Improving a nanobody against a putative Fis-like DNA-binding protein

The target is a putative Fis-like DNA-binding protein from Betaproteobacteria, possibly a single domain of it: MTRNDNDPRLDKTLVACLDLYFEQLGDQKPHPVYEMVQQAIEPPLLKYALSRCQGNLSKTASLLGLSRNTLRKKLAQYRIAASET

The starting nanobody, numbered sequentially along its chain rather than by an antibody scheme, is: QVQLVETGGGLVQAGGSLRLSCATSGFFDTYLIAGWYRQAPGKERELVASILPNGSTYYADSVKGRFTISRDNAKNTISLEMNSLKPDDTAVYYCNIIVFLGGGSSNWGQGTQVTVSS

This is the structural model for those sequences.
Amino acid sequence: MTRNDNDPRLDKTLVACLDLYFEQLGDQKPHPVYEMVQQAIEPPLLKYALSRCQGNLSKTASLLGLSRNTLRKKLAQYRIAASET
Amino acid sequence: QVQLVETGGGLVQAGGSLRLSCATSGFFDTYLIAGWYRQAPGKERELVASILPNGSTYYADSVKGRFTISRDNAKNTISLEMNSLKPDDTAVYYCNIIVFLGGGSSNWGQGTQVTVSS
């Protein structure tokens, strides 16, 4: 069975992106990699959770395992609009 | 794939300012990192500034305090404001973005020349 090489996989895609970054960076000091990956993943995760919870911040925070205050800070950082129901 | 077009280069006196702009072919919510690189004649390409999705920025030591990278989501652009330019800043400047699209890709523009006269 031949896998379609154009199908995205999270693990392969992450590794490929990091490989590209380090290739371009050469010997220069990298940005802290954990922060890079965290910030790449959080916006789609936050948007998904908000959509699933119909904009309810308390339910969204609970779904994500975050405090409401932490959720609000992250939404502001990424400029993601939220509606409370 | 993402297409990038750099503009804003030119000839400027030492101490002057320029603003580079990088128009993207589209906007996407998710990328790993975006940045500006430069390559002077006879030198390797080097990172100048980078920006993360939350707006966090990072600068090479040689440009800290003089350059500012920013992202304008409404215009799908990544900009580099360059102040207090020095002859050593003379280079071709390239913008770059690493995106998850297509299983991960790195995209470069054609570059824009910046020449700083003494």
């Amino acid at each position: 069975m031949t896998r379609n090489d154009n199908d995205p996989r999270l693990d392969k895609t992450l590794v490929a992106c990091l490989d590209l970054y380090f290739e371009q960076l050469g010997d220069q000091k990298p940005h802290p990699v954990y922060e890079m990956v965290q910030q790449a993943i959080e916006p789609p995760l936050l948007k998904y959770a908000l959509s699933r919870c119909q904009g309810n911040l308390s339910k969204t925070a609970s779904l994500l395992g975050l405090s409401r205050n932490t959720l609000r800070k992250k939404l502001a950082q990424y400029r993601i609009a939220a509606s409370e129901t | 794939q993402v297409q990038l077009v750099e503009t804003g280069g030119g000839l400027v006196q030492a101490g002057g300012s320029l603003r580079l702009s990088c128009a993207t072919s589209g906007f996407f919510d998710t990328y790993l990192i975006a940045g500006w690189y430069r390559q002077a004649p006879g030198k390797e390409r080097e990172l100048v500034a980078s920006i993360l999705p939350n707006g966090s920025t990072y600068y090479a030591d040689s440009v800290k305090g003089r350059f500012t990278i920013s992202r304008d989501n409404a215009k799908n652009t990544i900009s580099l404001e360059m102040n207090s330019l020095k002859p050593d800043d003379t280079a071709v400047y390239y913008c770059n973005i690493i995106v998850f699209l297509g299983g991960g890709s790195s995209n470069w523009g054609q570059g824009t020349q910046v020449t700083v006269s003494s």

Nothing here is measured: every structure and every effect on binding is a computed prediction.

Round 1. Under L32A, predicted affinity for the target falls sharply. In the starting design, our first template, the binder's L32 sits in CDR1 and packs against C17, L18 and M36 on the target's helices. With alanine there, the model finds no reliable way to dock the binder, so there are no new contacts to read. The likely explanation is that a lone methyl group cannot fill the hydrophobic space that leucine occupies. The template keeps L32.

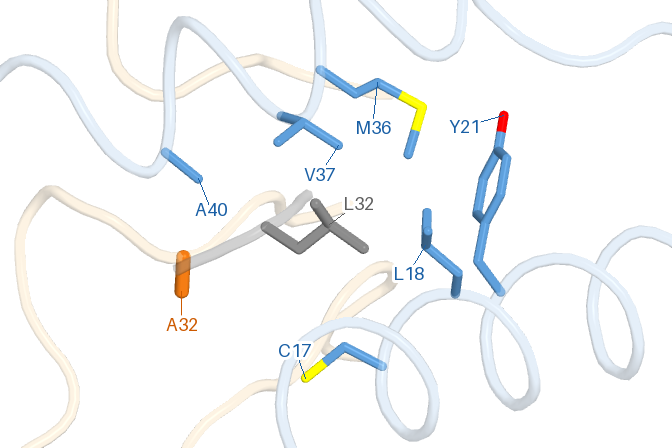
L32A laid onto the template's pose near target C17, L18 and M36, with the old side chain in gray, the new one in orange and the target's residues in blue. Here and below, any dashes link polar atoms that lie close in one sampled model; the discussion ignores those that don't recur across predictions.

Round 2. In the S106N variant, the modelled bond with the target is about as strong as in the template. The CDR3 serine lies against target L20 and hydrogen bonds to target Q24, and asparagine does both as well, while the binder's I98 slips out of contact with Q24. Both side chains are small and polar, which probably explains why either can partner the glutamine. The mutation is not kept.

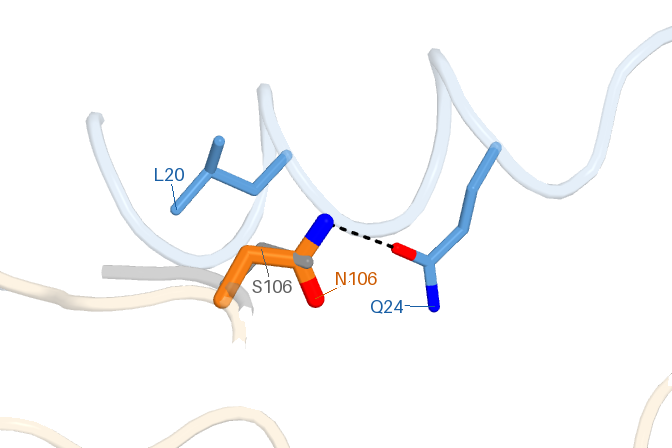
S106N beside target L20 and Q24.

Round 3. Scoring L52T suggests essentially unchanged binding to the target. In CDR2, leucine touches target H31, E35, M36 and Q39. The shorter threonine reaches only H31 and Q39, but adds a hydrogen bond to Q39. Elsewhere on the binder, S56 gains a hydrogen bond to Q39, N54 loses its hydrogen bonds to that residue, and L32 picks up target V37. The gains and losses appear to cancel, and L52 stays.

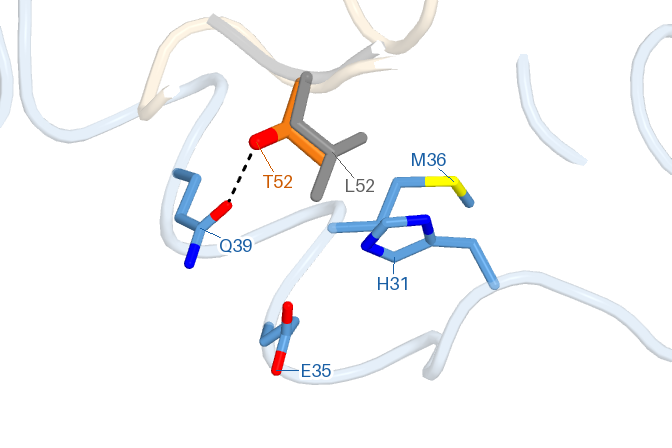
L52T with target H31, E35, M36 and Q39.

Round 4. The thing to know about Y58N with I98M is that the pair is predicted to weaken the interaction severely. In the template, Y58 of CDR2 rests on target H31, while I98 of CDR3 nestles among target C17, L20, Y21 and Q24. The variant has no dependable docked structure. Methionine is hydrophobic too, but it is longer and more flexible than branched isoleucine and may fit this helical surface poorly. This round alone cannot separate the two mutations, and both are discarded.

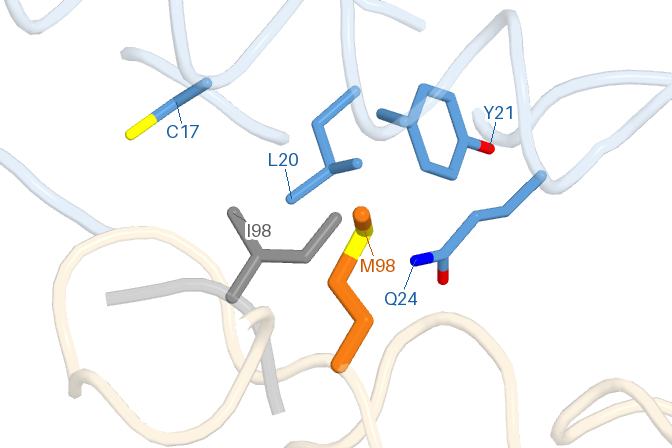
I98M among target C17, L20, Y21 and Q24.

Round 5. Our model suggests that F100M has little effect on recognition of the target. The CDR3 phenylalanine covers target T13, C17 and A40. Methionine keeps T13 and C17 and trades A40 for L14 and I41. This patch seems to accept a sizeable hydrophobic side chain whether or not it carries a ring. With nothing gained, the template retains F100.

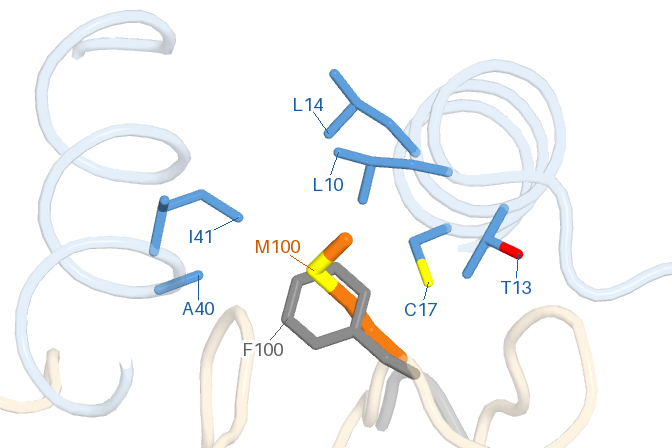
F100M near target T13, L14, C17, A40 and I41.

Round 6. Under Y58N and G102D together, predicted affinity holds steady. Asparagine at binder position 58 still lies against target H31, and CDR3 position 102 has no lasting contact as either glycine or aspartate. The binder's I98 loses its touch on target Q24. Because Y58N is tolerated here, I98M becomes the likelier cause of the loss in round 4, although it has not been tested alone. The template is unchanged.

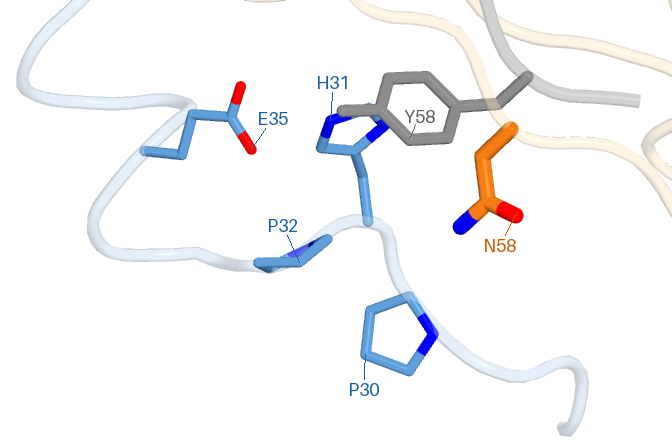
Y58N near target P30, H31, P32 and E35.

Round 7. In the I33L variant, the bond with the target is predicted to be stronger than in the template. Isoleucine at this CDR1 position packs against target Y21 and M36, whereas leucine keeps Y21 and reaches H31 in place of M36. The neighboring binder residue L32 gains target V37, and the binder's L52 gives up H31 and E35. The two isomers are equally large and similarly hydrophobic, so the benefit probably comes from shape: leucine branches farther from the backbone and may sit better against the two target rings. I33L becomes part of the template.

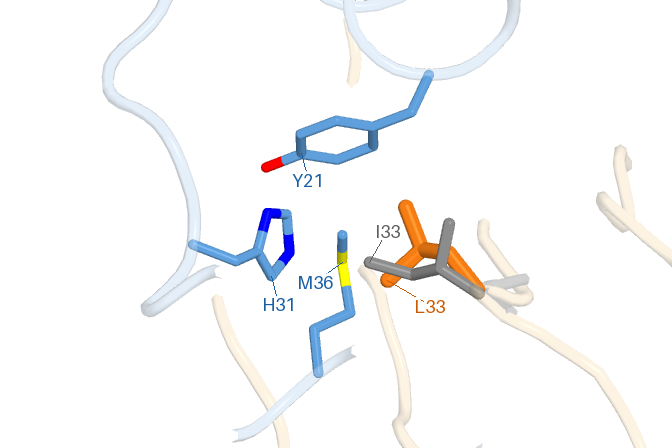
I33L with target Y21, H31 and M36.

Round 8. Scoring N54A with S56T suggests better binding to the target. In CDR2, N54 hydrogen bonds to target Q39 through both backbone and side chain, and touches Q39, Q77 and Y78. Alanine gives up the side-chain bond and Q77, but preserves the backbone bond and the packing on Q39 and Y78. Meanwhile binder position 56, which has no stable contact as serine, hydrogen bonds to Q39 as threonine. The glutamine thus changes partners, perhaps to one whose branched side chain holds its hydroxyl more steadily. Neither mutation can be credited separately, and both enter the template.

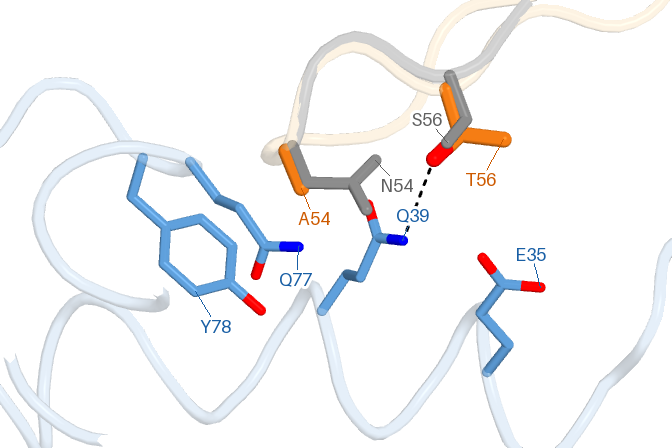
N54A and S56T near target E35, Q39, Q77 and Y78.

Round 9. The thing to know about A34L with Y58L is that the pair leaves the modelled interaction much as it is. Binder position 34, in CDR1, makes no consistent target contact with either side chain. In the current template, Y58 packs on target H31 and P32 and hydrogen bonds to E35. Leucine cannot form that bond and settles against P30 and H31. Around it, binder residues L47, L52 and T56 gain contacts with target L25, H31 and E35 respectively, while L32 loses V37 and L33 loses H31. This looks like an even exchange, and neither mutation is adopted.

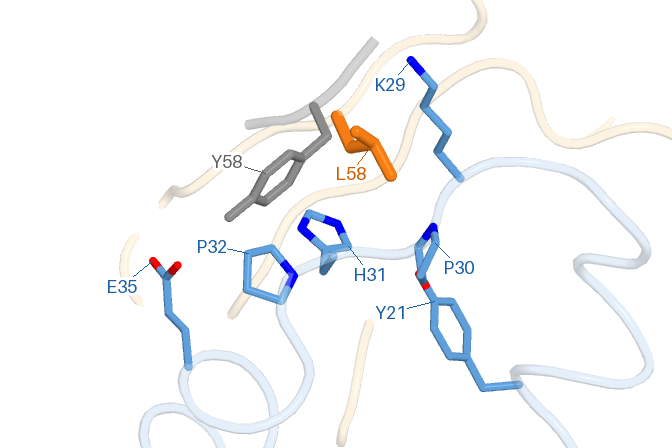
Y58L near target P30, H31, P32 and E35.

Round 10. Our model suggests that Y58L with V99T makes no real difference to recognition. The binder's L58 again moves onto target P30 and H31 and forfeits the bond to E35, with the same shifts at binder L32, L33, L47 and L52. In CDR3, position 99 only grazes target C17 as valine or threonine, so its polarity probably matters little to the interface. The template stays as it is.

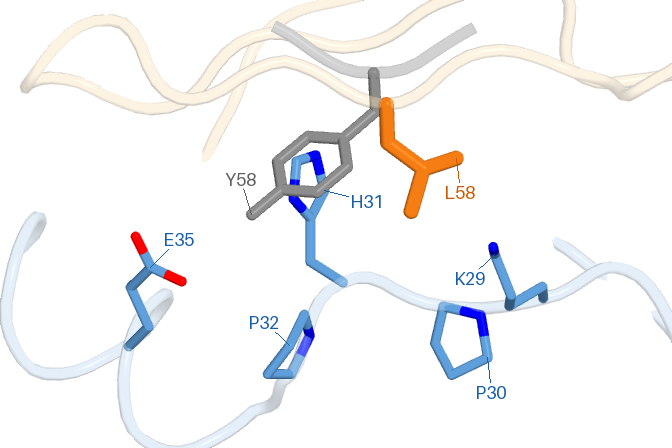
Y58L beside target P30, H31, P32 and E35.

Round 11. Under Y58L alone, computed affinity stays about level. This isolates the mutation shared by the previous two rounds. Leucine again lies on target P30 and H31, binder L47 gains target L25, and binder L52 gains H31. The binder's L33 swaps H31 for M36, and its L32 loses V37. The tyrosine's hydrogen bond to target E35 therefore seems replaceable, perhaps because nearby packing compensates. Y58 remains in the template.

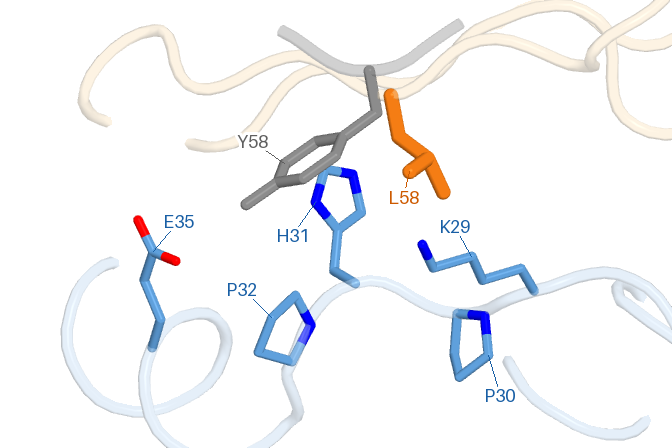
Y58L on its own, with target P30, H31, P32 and E35.

Round 12. In the variant carrying I98N and G104P, the predicted bond with the target is far weaker than in the template. The packing of binder I98 against target C17, L20, Y21 and Q24 gives way to a hydrogen bond from asparagine to the C17 backbone. Also in CDR3, G104 brushes target T13, C17 and L20, whereas proline holds no contact. Framework residue Y37 loses its hydrogen bond to target Q24, and binder S106 leaves L20. A polar amide is probably a poor substitute on this largely hydrophobic surface, but proline could also distort the loop, so the cause is not isolated. Both mutations are dropped.

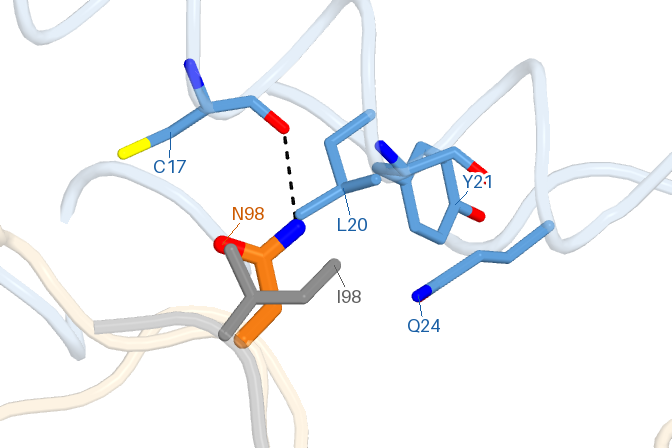
I98N facing target C17, L20, Y21 and Q24.

Round 13. Scoring I98D with G102N suggests much poorer binding to the target. Aspartate at binder position 98 merely skims target Y21 and Q24, and position 102 remains without a steady partner. The binder's Y37 loses both its packing and its hydrogen bond with Q24, and T56 loses its bond to target Q39. Burying a charge against nonpolar side chains is costly, and position 102 accepts a substitution in round 6, so I98D is the more plausible cause. Neither mutation is carried forward.

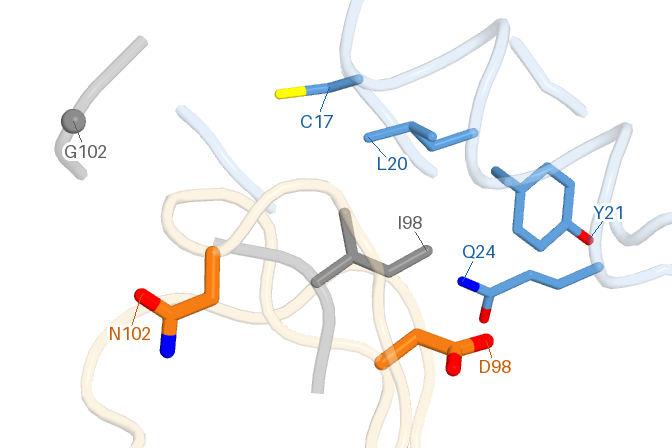
I98D and G102N, with target C17, L20, Y21 and Q24.

Round 14. The thing to know about T57I with Y58L is that together they are expected to leave the interaction largely alone. In CDR2, T57 has no regular target contact, and isoleucine only just reaches target H31. The binder's L58 and its surroundings rearrange as in round 11, with P30 gained and P32 and the E35 bond lost. The added hydrophobic bulk at position 57 seems too peripheral to help, and the template does not change.

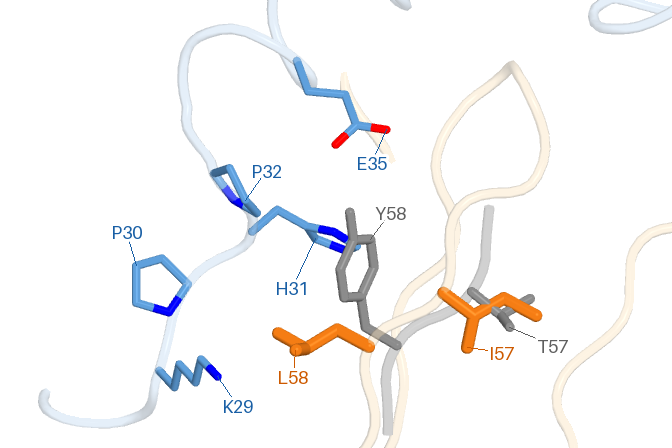
T57I and Y58L near target P30, H31, P32 and E35.

Round 15. Our model suggests that V99T alone does not appreciably affect recognition. Threonine has nearly the shape of valine, with a hydroxyl in place of one methyl, and both make only glancing contact with target C17. This agrees with round 10 and shows how a residue can matter little while sitting between two well-packed ones, the binder's I98 and F100. V99 is retained.

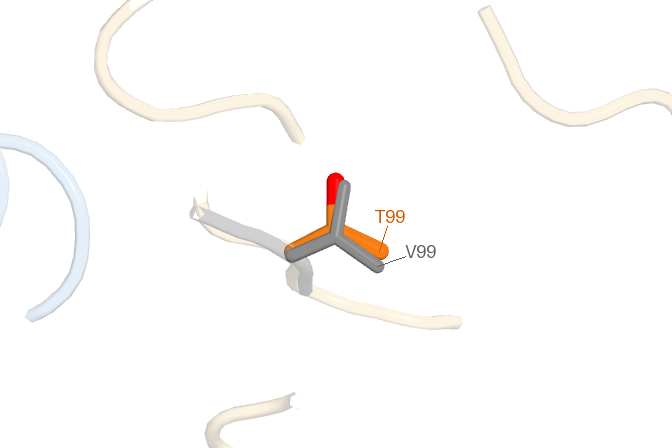
V99T, with no target residue close enough to be drawn.

Round 16. Under L32P and Y58K, predicted affinity drops steeply. In the template, binder L32 packs against target C17, L18, M36 and V37, and binder Y58 engages H31, P32 and E35. The variant cannot be placed on the target with confidence. Proline lacks leucine's reach and constrains the CDR1 backbone, so the result fits the loss seen with L32A. Position 58 tolerates asparagine and leucine, but lysine is untested alone and may contribute. Both mutations are left behind.

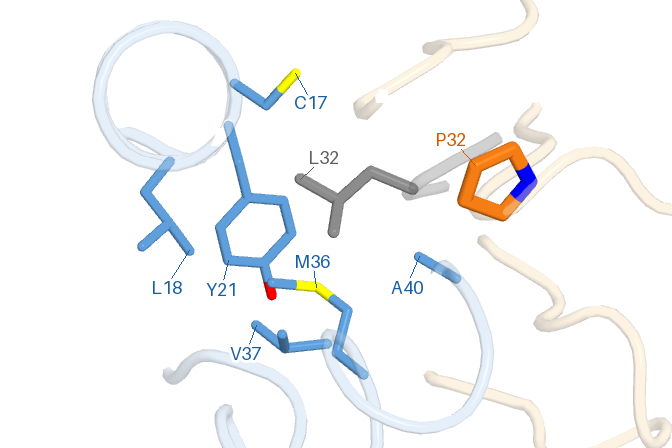
L32P near target C17, L18, M36 and V37.

Round 17. In the S105T variant, the modelled bond with the target is about as strong as in the template. This CDR3 serine lightly touches target C17 and L20, and threonine brushes only L20. An extra methyl group at the margin of the interface apparently finds little to pack against, so S105 stays.

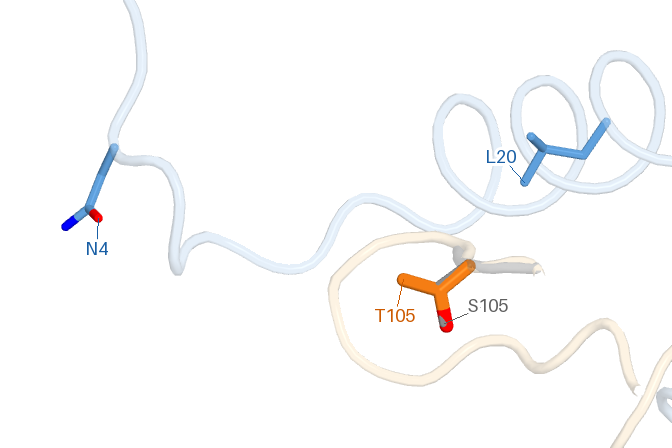
S105T near target N4 and L20.

The best design is the template from round 8, which carries I33L, N54A and S56T and is predicted to bind far better than the starting nanobody. Its sequence is: QVQLVETGGGLVQAGGSLRLSCATSGFFDTYLLAGWYRQAPGKERELVASILPAGTTYYADSVKGRFTISRDNAKNTISLEMNSLKPDDTAVYYCNIIVFLGGGSSNWGQGTQVTVSS

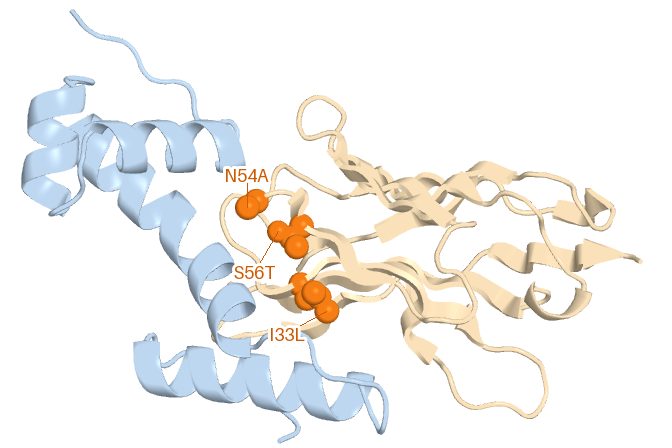
The whole final complex, with the target in pale blue, the binder in pale orange and the side chains that differ from the start as orange spheres.

The predictions favor a binder that covers the hydrophobic face of the target's helices with well-fitted aliphatic side chains. That means leucine at binder position 32 against target C17, L18, M36 and V37, and isoleucine at 98 against C17, L20, Y21 and Q24. Leucine is preferred to isoleucine at 33, beside target Y21 and H31, while either phenylalanine or methionine serves at 100.

Around that core, the favored design gives the target's glutamines hydrogen-bonding partners. Binder Y37, N96 and S106 surround Q24, and the A54 backbone and T56 hold Q39, with alanine and threonine supported only as a pair. A salt bridge from binder D29 to target K47 and a backbone hydrogen bond from binder L47 to target Q28 also appear, though neither is probed by mutation.

Binder positions 34, 52, 57, 58, 99, 102, 105 and 106 accept at least some substitutions with no predicted gain. What the predictions argue against is shrinking L32 and, on the evidence of paired mutations, putting proline there or replacing I98 with a polar, charged or more flexible side chain.